# Tuning a nanobody against a TonB-dependent receptor domain

The starting design is a 123-residue nanobody with no settled position on its target, a TonB-dependent receptor domain-containing protein from an uncultured Desulfobacter species. All structures here are computer models, and every effect on binding is predicted from them rather than measured.

Target sequence: MDEVRKLGVEFSVEKKNFLIEGLGAMGSITYTDAEIVKNTNYPESEGKSFPRVPEWTVNTVLSYSPIQDLSIVVGGRYASKPYGDLDNSDNVEGVYGSYDSYLVFDTKIVYTFLKNWKMSLGVDNITAELYHNSHPYPRRTYSAMLEAAF

Starting nanobody: QVQLQESGGGLVQAGGSLRVSCAASGRTFSTYVMAWFRQAPGKEREFLAAMHGDGTLGYGDSVRGRFTISRDYAKNSVDLQLDGLRPEDTAVYYCAAIRRTHYYGYSLMYDYWGQGTQVTVSS

A model of the two together, with the target as the first chain:
């Protein structure tokens, strides 16, 4: 691959106390045009989209703190399907070796108590979406953490 | 059990430069996204820059081109070079770490925080 041109535009916003006090919203949307400009080893790829770069990505976060010591956070992440090959001919999704579009939601709860303790509970990929970047990503995943600092 | 320790804050004149450092273990750098945030009085924490375990970098829009994140292998730190400082850059600068890489710009998603280092820019 001799030369790739990557151009993009990103728009992002953040709003505190969205609708009610303690509710925050944040988001971004990115468009990326990645073009193969020169490829001596495979000239047929010139002018095609560079593999494995999604054209569109969207990330959002909603947060709510009903009290000072408690935060509830929900994230959403979207990516359009990228091409997996140099001639931009693949249309395979949902299997090992594919490159998928996805829309995935994650959540986290953080609670601070007894001055020095913090508990975090999380669920990644709440809807258990199956998607791939050549390999399957984890489906619904649970996490918990308890931390004390004295 | 991530331990983060910031250093390098201080007083600097407008237009000046300062380097802040966040010491952590090498295992932390490979496992977590390491990031810098800042918080001015009466403001919420603002994302500045992040370094992923694979070396990929991200920058906040307000500081793009002025601040540079880098790894210092000799000090086992992730550093933030602050150039072209203005009085509005006065804030406490925080180091943070997160495993959930998709949300690296969102402070509420971060699990581990340092104590912060004060940067004050005088006119």

Residues are numbered sequentially along each chain, without an antibody numbering scheme. Every change is made to the nanobody, building on the best design so far.

## 1. D111->Y

How does D111->Y affect affinity for the target? It is predicted to lower it. The change replaces a small acid in CDR3, the third binding loop, with a large neutral ring. Losing the charge may matter, but neither version sits reliably enough to show a partner for it. The starting design stays.

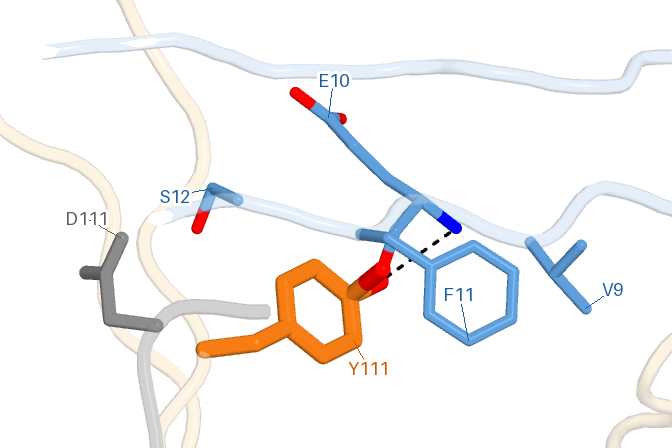
D111->Y near target residues V9, E10, F11 and S12, with the old binder laid onto the new pose, the old side chain gray, the new one orange and the target's residues blue. Throughout, dashed lines are the polar contacts of just the one model drawn; the discussion ignores those that don't recur across predictions.

## 2. Y112->L

Would you expect Y112->L to loosen the nanobody's hold? Yes, the modelled hold loosens, and the change is dropped. Leucine keeps the end of CDR3 hydrophobic but gives up tyrosine's ring and hydroxyl. With the placement uncertain, the loss cannot be traced to a contact.

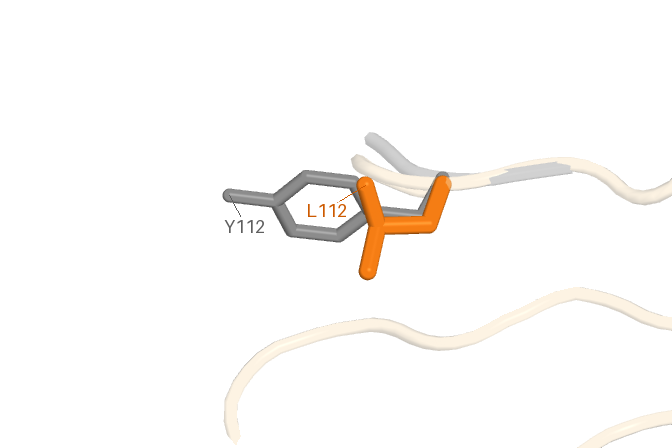
Y112->L, with the old binder laid onto the new pose and no target residue close enough to draw.

## 3. Y106->L

How does Y106->L fare against the best design so far? About equally in the prediction, so the tyrosine stays. The swap that hurts at position 112 is tolerated in the middle of CDR3. This suggests the ring is dispensable here for now, though neither design has a dependable pose.

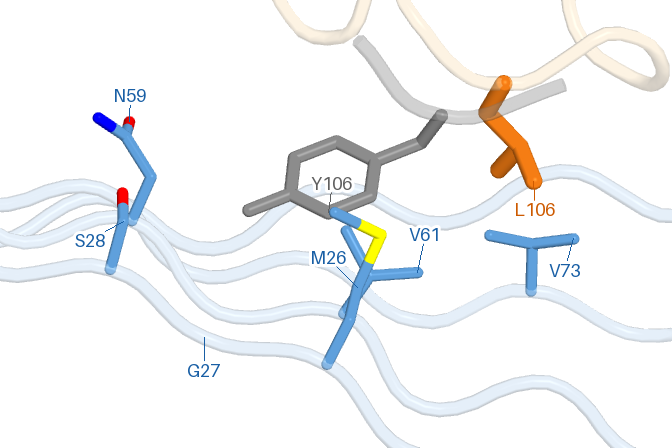
Y106->L beside target residues M26, S28, N59, V61 and V73.

## 4. R100->S

What does R100->S do to affinity? It probably leaves it about unchanged, by the computation. Trading a long, positive CDR3 side chain for a small polar one brings no clear cost or benefit, and the nanobody still has no definite seat. Arginine is retained.

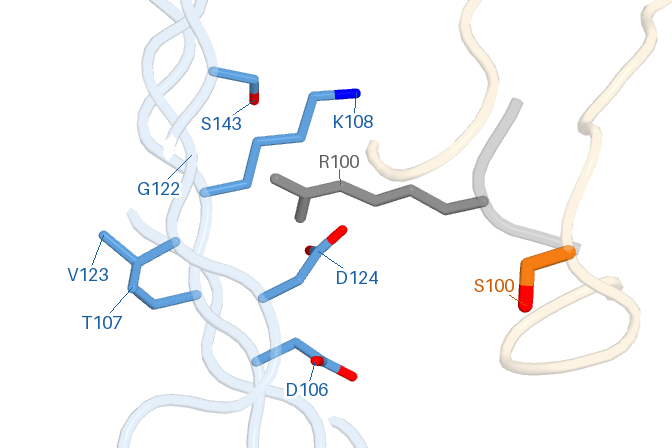
R100->S near target residues D106, K108, D124 and S143.

## 5. Y103->F

Should Y103->F weaken the grip on the target? Yes, the predicted grip is weaker, so tyrosine remains. Phenylalanine removes only the hydroxyl from this CDR3 residue. That hints at a useful hydrogen bond, although these models are too uncertain to identify one.

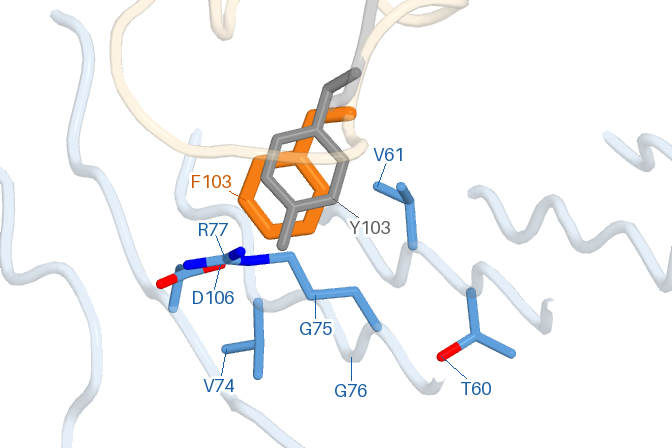
Y103->F among target residues V61, G75, G76, R77 and D106.

## 6. L108->D + Y112->T

How does L108->D + Y112->T compare with the best design so far? It is predicted to fare worse and is set aside. Two bulky CDR3 side chains become smaller and more polar, one of them charged. Lost hydrophobic surface is a plausible cause, but there is no trustworthy pose, and the two effects cannot be separated.

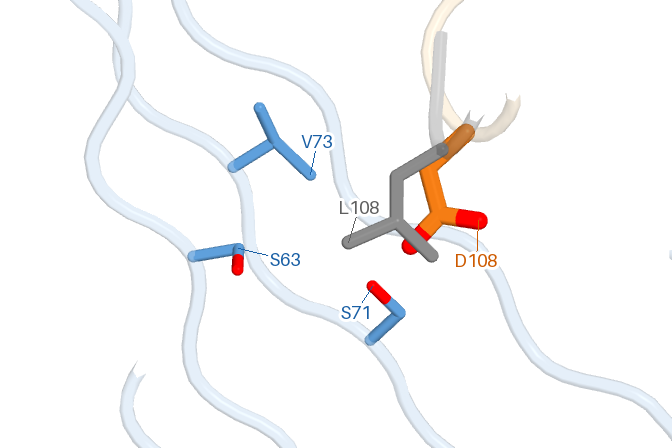
L108->D near target residues S63, S71 and V73.

## 7. Y106->W

How does Y106->W alter affinity? Predicted affinity stays about the same. This variant does take a definable position, with the tryptophan resting against the target's G24, A25, M26 and V61. A broad ring suits that nonpolar patch, yet the contacts bring no clear advantage, and the change is not kept.

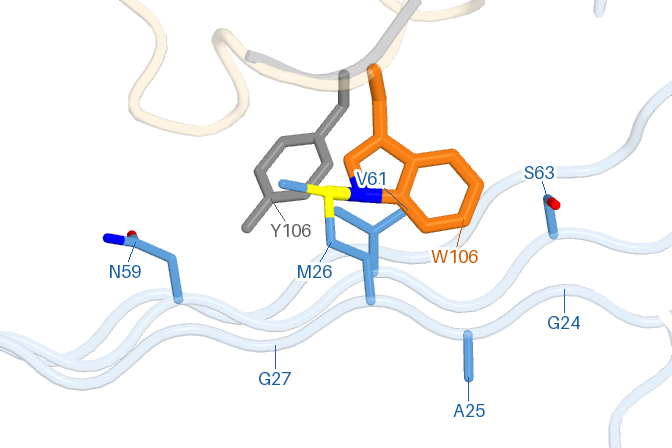
Y106->W with target residues G24, A25, M26 and V61.

## 8. R100->Y + D111->S

Would you expect R100->Y + D111->S to loosen the hold? Yes, the computed hold loosens, and both are discarded. CDR3 loses a positive and a negative charge, and its placement remains unresolved. Both variants lacking the nanobody's D111 have now done worse, which suggests the acid is useful, though the new tyrosine could also be responsible here.

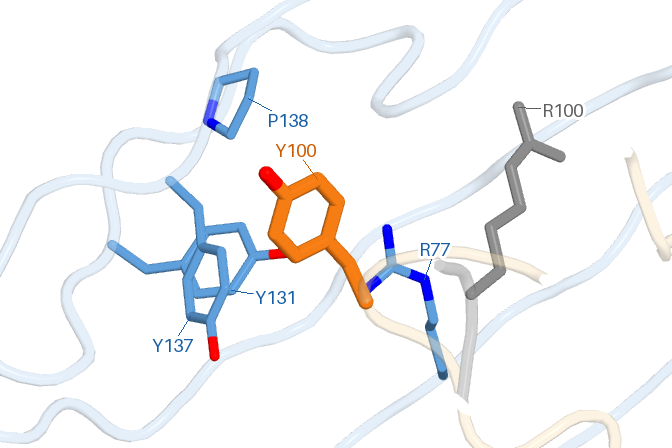
R100->Y near target residues R77, Y131, Y137 and P138, with the old binder laid onto the new pose.

## 9. L108->H + Y112->L

How does the L108->H + Y112->L variant fare? Worse than the starting design, according to the prediction, so it is left behind. Histidine puts a polar ring in place of a greasy CDR3 side chain. However, Y112->L is already harmful alone, and no reliable contacts reveal whether histidine adds to the damage.

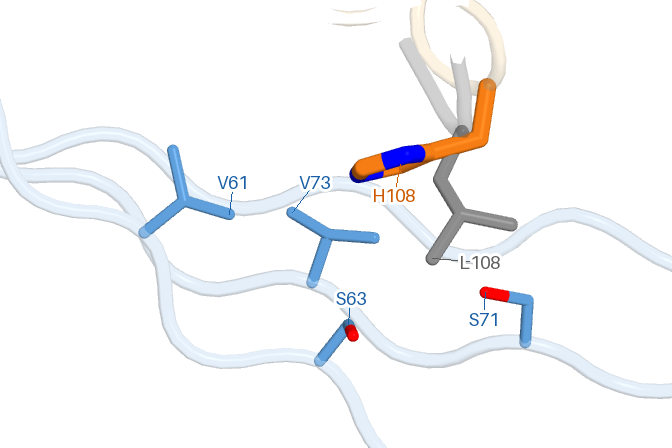
L108->H beside target residues V61, S63, S71 and V73.

## 10. Y112->G

What happens to affinity with Y112->G? It is expected to fall, and tyrosine stays. Glycine removes the side chain and frees the backbone. The models offer no firm contacts to explain this, but every variant replacing this tyrosine has lost ground, so its ring may help support the base of CDR3.

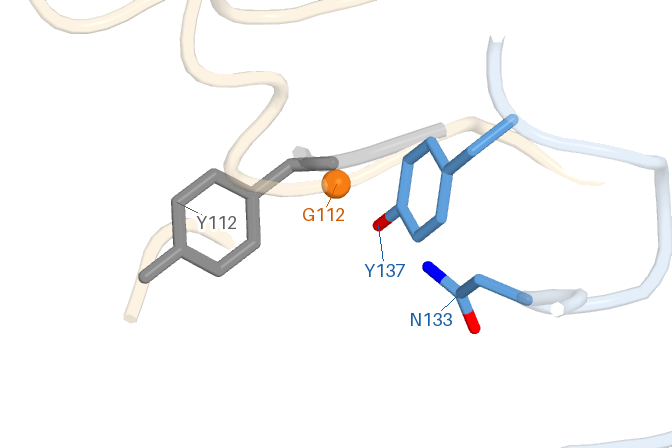
Y112->G near target residues N133 and Y137, with the old binder laid onto the new pose.

## 11. L108->R

Does L108->R slacken the nanobody's hold? Yes, the modelled hold is weaker, and leucine is kept. This time position 108 changes alone, so the cost belongs to arginine. The binding geometry is still unclear, but a preference for a nonpolar side chain would also fit the aspartate and histidine variants.

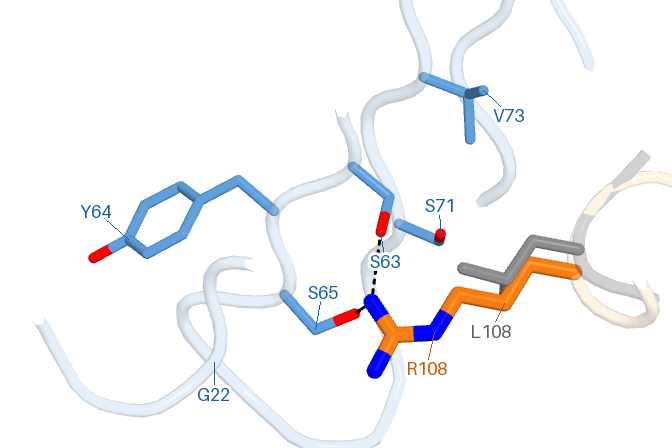
L108->R near target residues S63, Y64, S65, S71 and V73.

## 12. G53->R

How does G53->R measure up to the best design so far? The two are predicted to bind about equally. The variant can be placed on the target, but its new arginine in CDR2, the second binding loop, finds no lasting partner there. That may be why it adds nothing, and glycine stays.

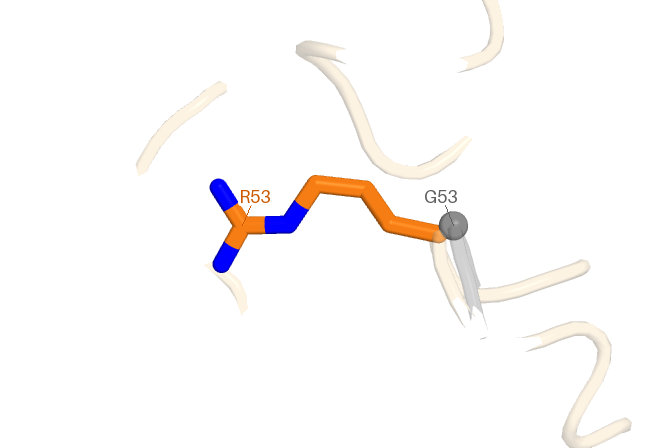
G53->R, with the old binder laid onto the new pose and no target residue near enough to show.

## 13. T101->P

How does T101->P affect affinity? It raises predicted affinity, making this the best design so far. The nanobody now has a defined position, although the proline makes no consistent contact with the target. Proline restricts the backbone, so it may favor a CDR3 shape that presents neighboring residues well. The change is carried forward.

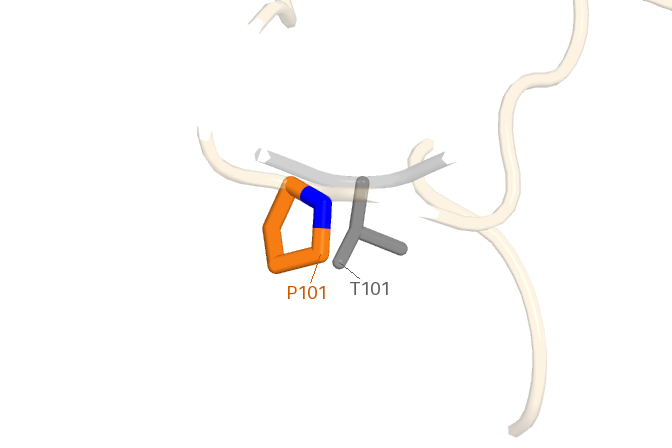
T101->P, with no target residue close enough to draw.

## 14. G55->T + R100->K

Would you expect G55->T + R100->K to loosen the hold? No, the predicted hold tightens, and both changes join T101->P. Position 55, in CDR2, has no persistent target contact before or after. In CDR3, R100 lies against the target's D124 and forms a salt bridge with it. Lysine keeps both interactions and also touches the target's R77 and D106. Meanwhile, a backbone hydrogen bond between the nanobody's M109 and the target's K108 is lost.

Lysine may fit better between the two target acids, but neither change is tried alone, so the gain belongs to the pair.

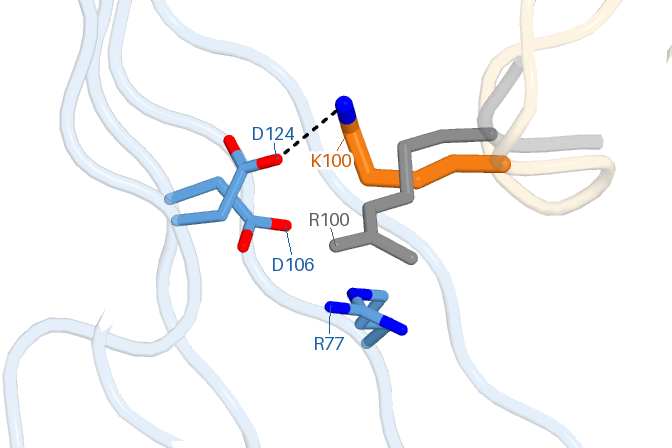
R100->K with target residues R77, D106 and D124.

## 15. G105->R

How does G105->R fare against the best design so far? Far better in the prediction, and it is kept. The CDR3 glycine has no regular contact with the target, whereas arginine forms a salt bridge with the target's E10 and leans on its S28.

The whole nanobody also shifts. Its T31, in CDR1, gains packing and a backbone hydrogen bond with the target's Y137, and its H52, in CDR2, hydrogen-bonds to the same tyrosine. In exchange, the nanobody's K100 leaves the target's D106, and its Y103 leaves the target's V61 and G75. The large gain plausibly reflects both the new charge pair and the recruitment of the other loops.

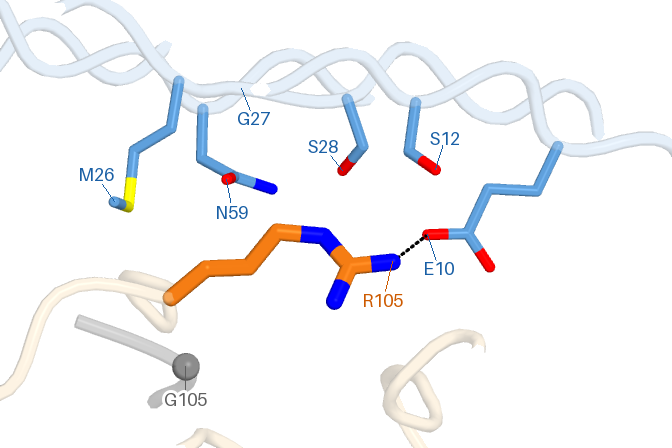
G105->R among target residues E10, S12, M26, S28 and N59.

## What this target wants

The best design overall carries G55->T + R100->K + T101->P + G105->R. It is predicted to bind far better than the start, with a confidently modelled interface.

Final nanobody: QVQLQESGGGLVQAGGSLRVSCAASGRTFSTYVMAWFRQAPGKEREFLAAMHGDTTLGYGDSVRGRFTISRDYAKNSVDLQLDGLRPEDTAVYYCAAIRKPHYYRYSLMYDYWGQGTQVTVSS

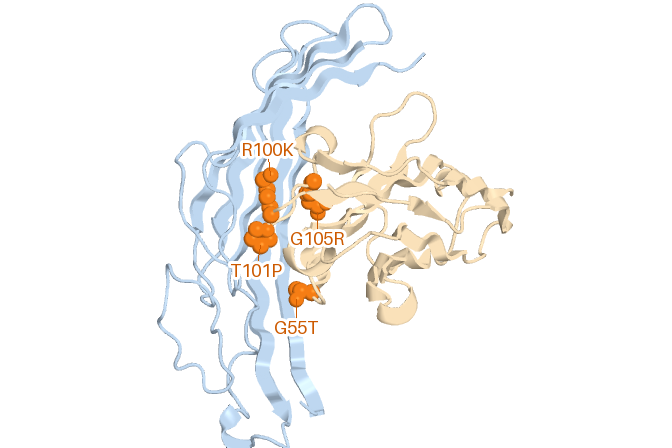
The final complex, with the target pale blue, the nanobody pale orange and the side chains that differ from the start as orange spheres.

The predictions favor a CDR3 that spreads aromatic and nonpolar side chains across the target's strands. The nanobody's Y104, Y106, L108 and M109 together cover a patch including the target's V61, V73, G75 and V110. Polar groups on the rings add hydrogen bonds: from the nanobody's Y103 to the target's E10 and S28, from Y104 to the target's D106, and from H102 to the target's Y102.

Around that patch, they favor complementary charges. The nanobody's R105, K100 and D111 pair with the target's E10, D124 and K108, respectively, while its framework residues R64 and E44 pair with the target's E10 and K16. The match is imperfect, since K100 also lies near the target's R77, and D111 near its D124.

At the target's loops, the models favor proline at nanobody position 101, which in the final pose nestles against the target's Y131, N133 and Y137. The nanobody's T31 and H52 supply hydrogen bonds alongside it.

Judging from trials on the loosely placed starting design, the predictions argue against removing the nanobody's Y103 hydroxyl, putting a charge at L108, or replacing D111 or Y112. The last of these appears to matter even without a target contact in the final model. Position 106 is more forgiving, accepting leucine or tryptophan about as well as tyrosine.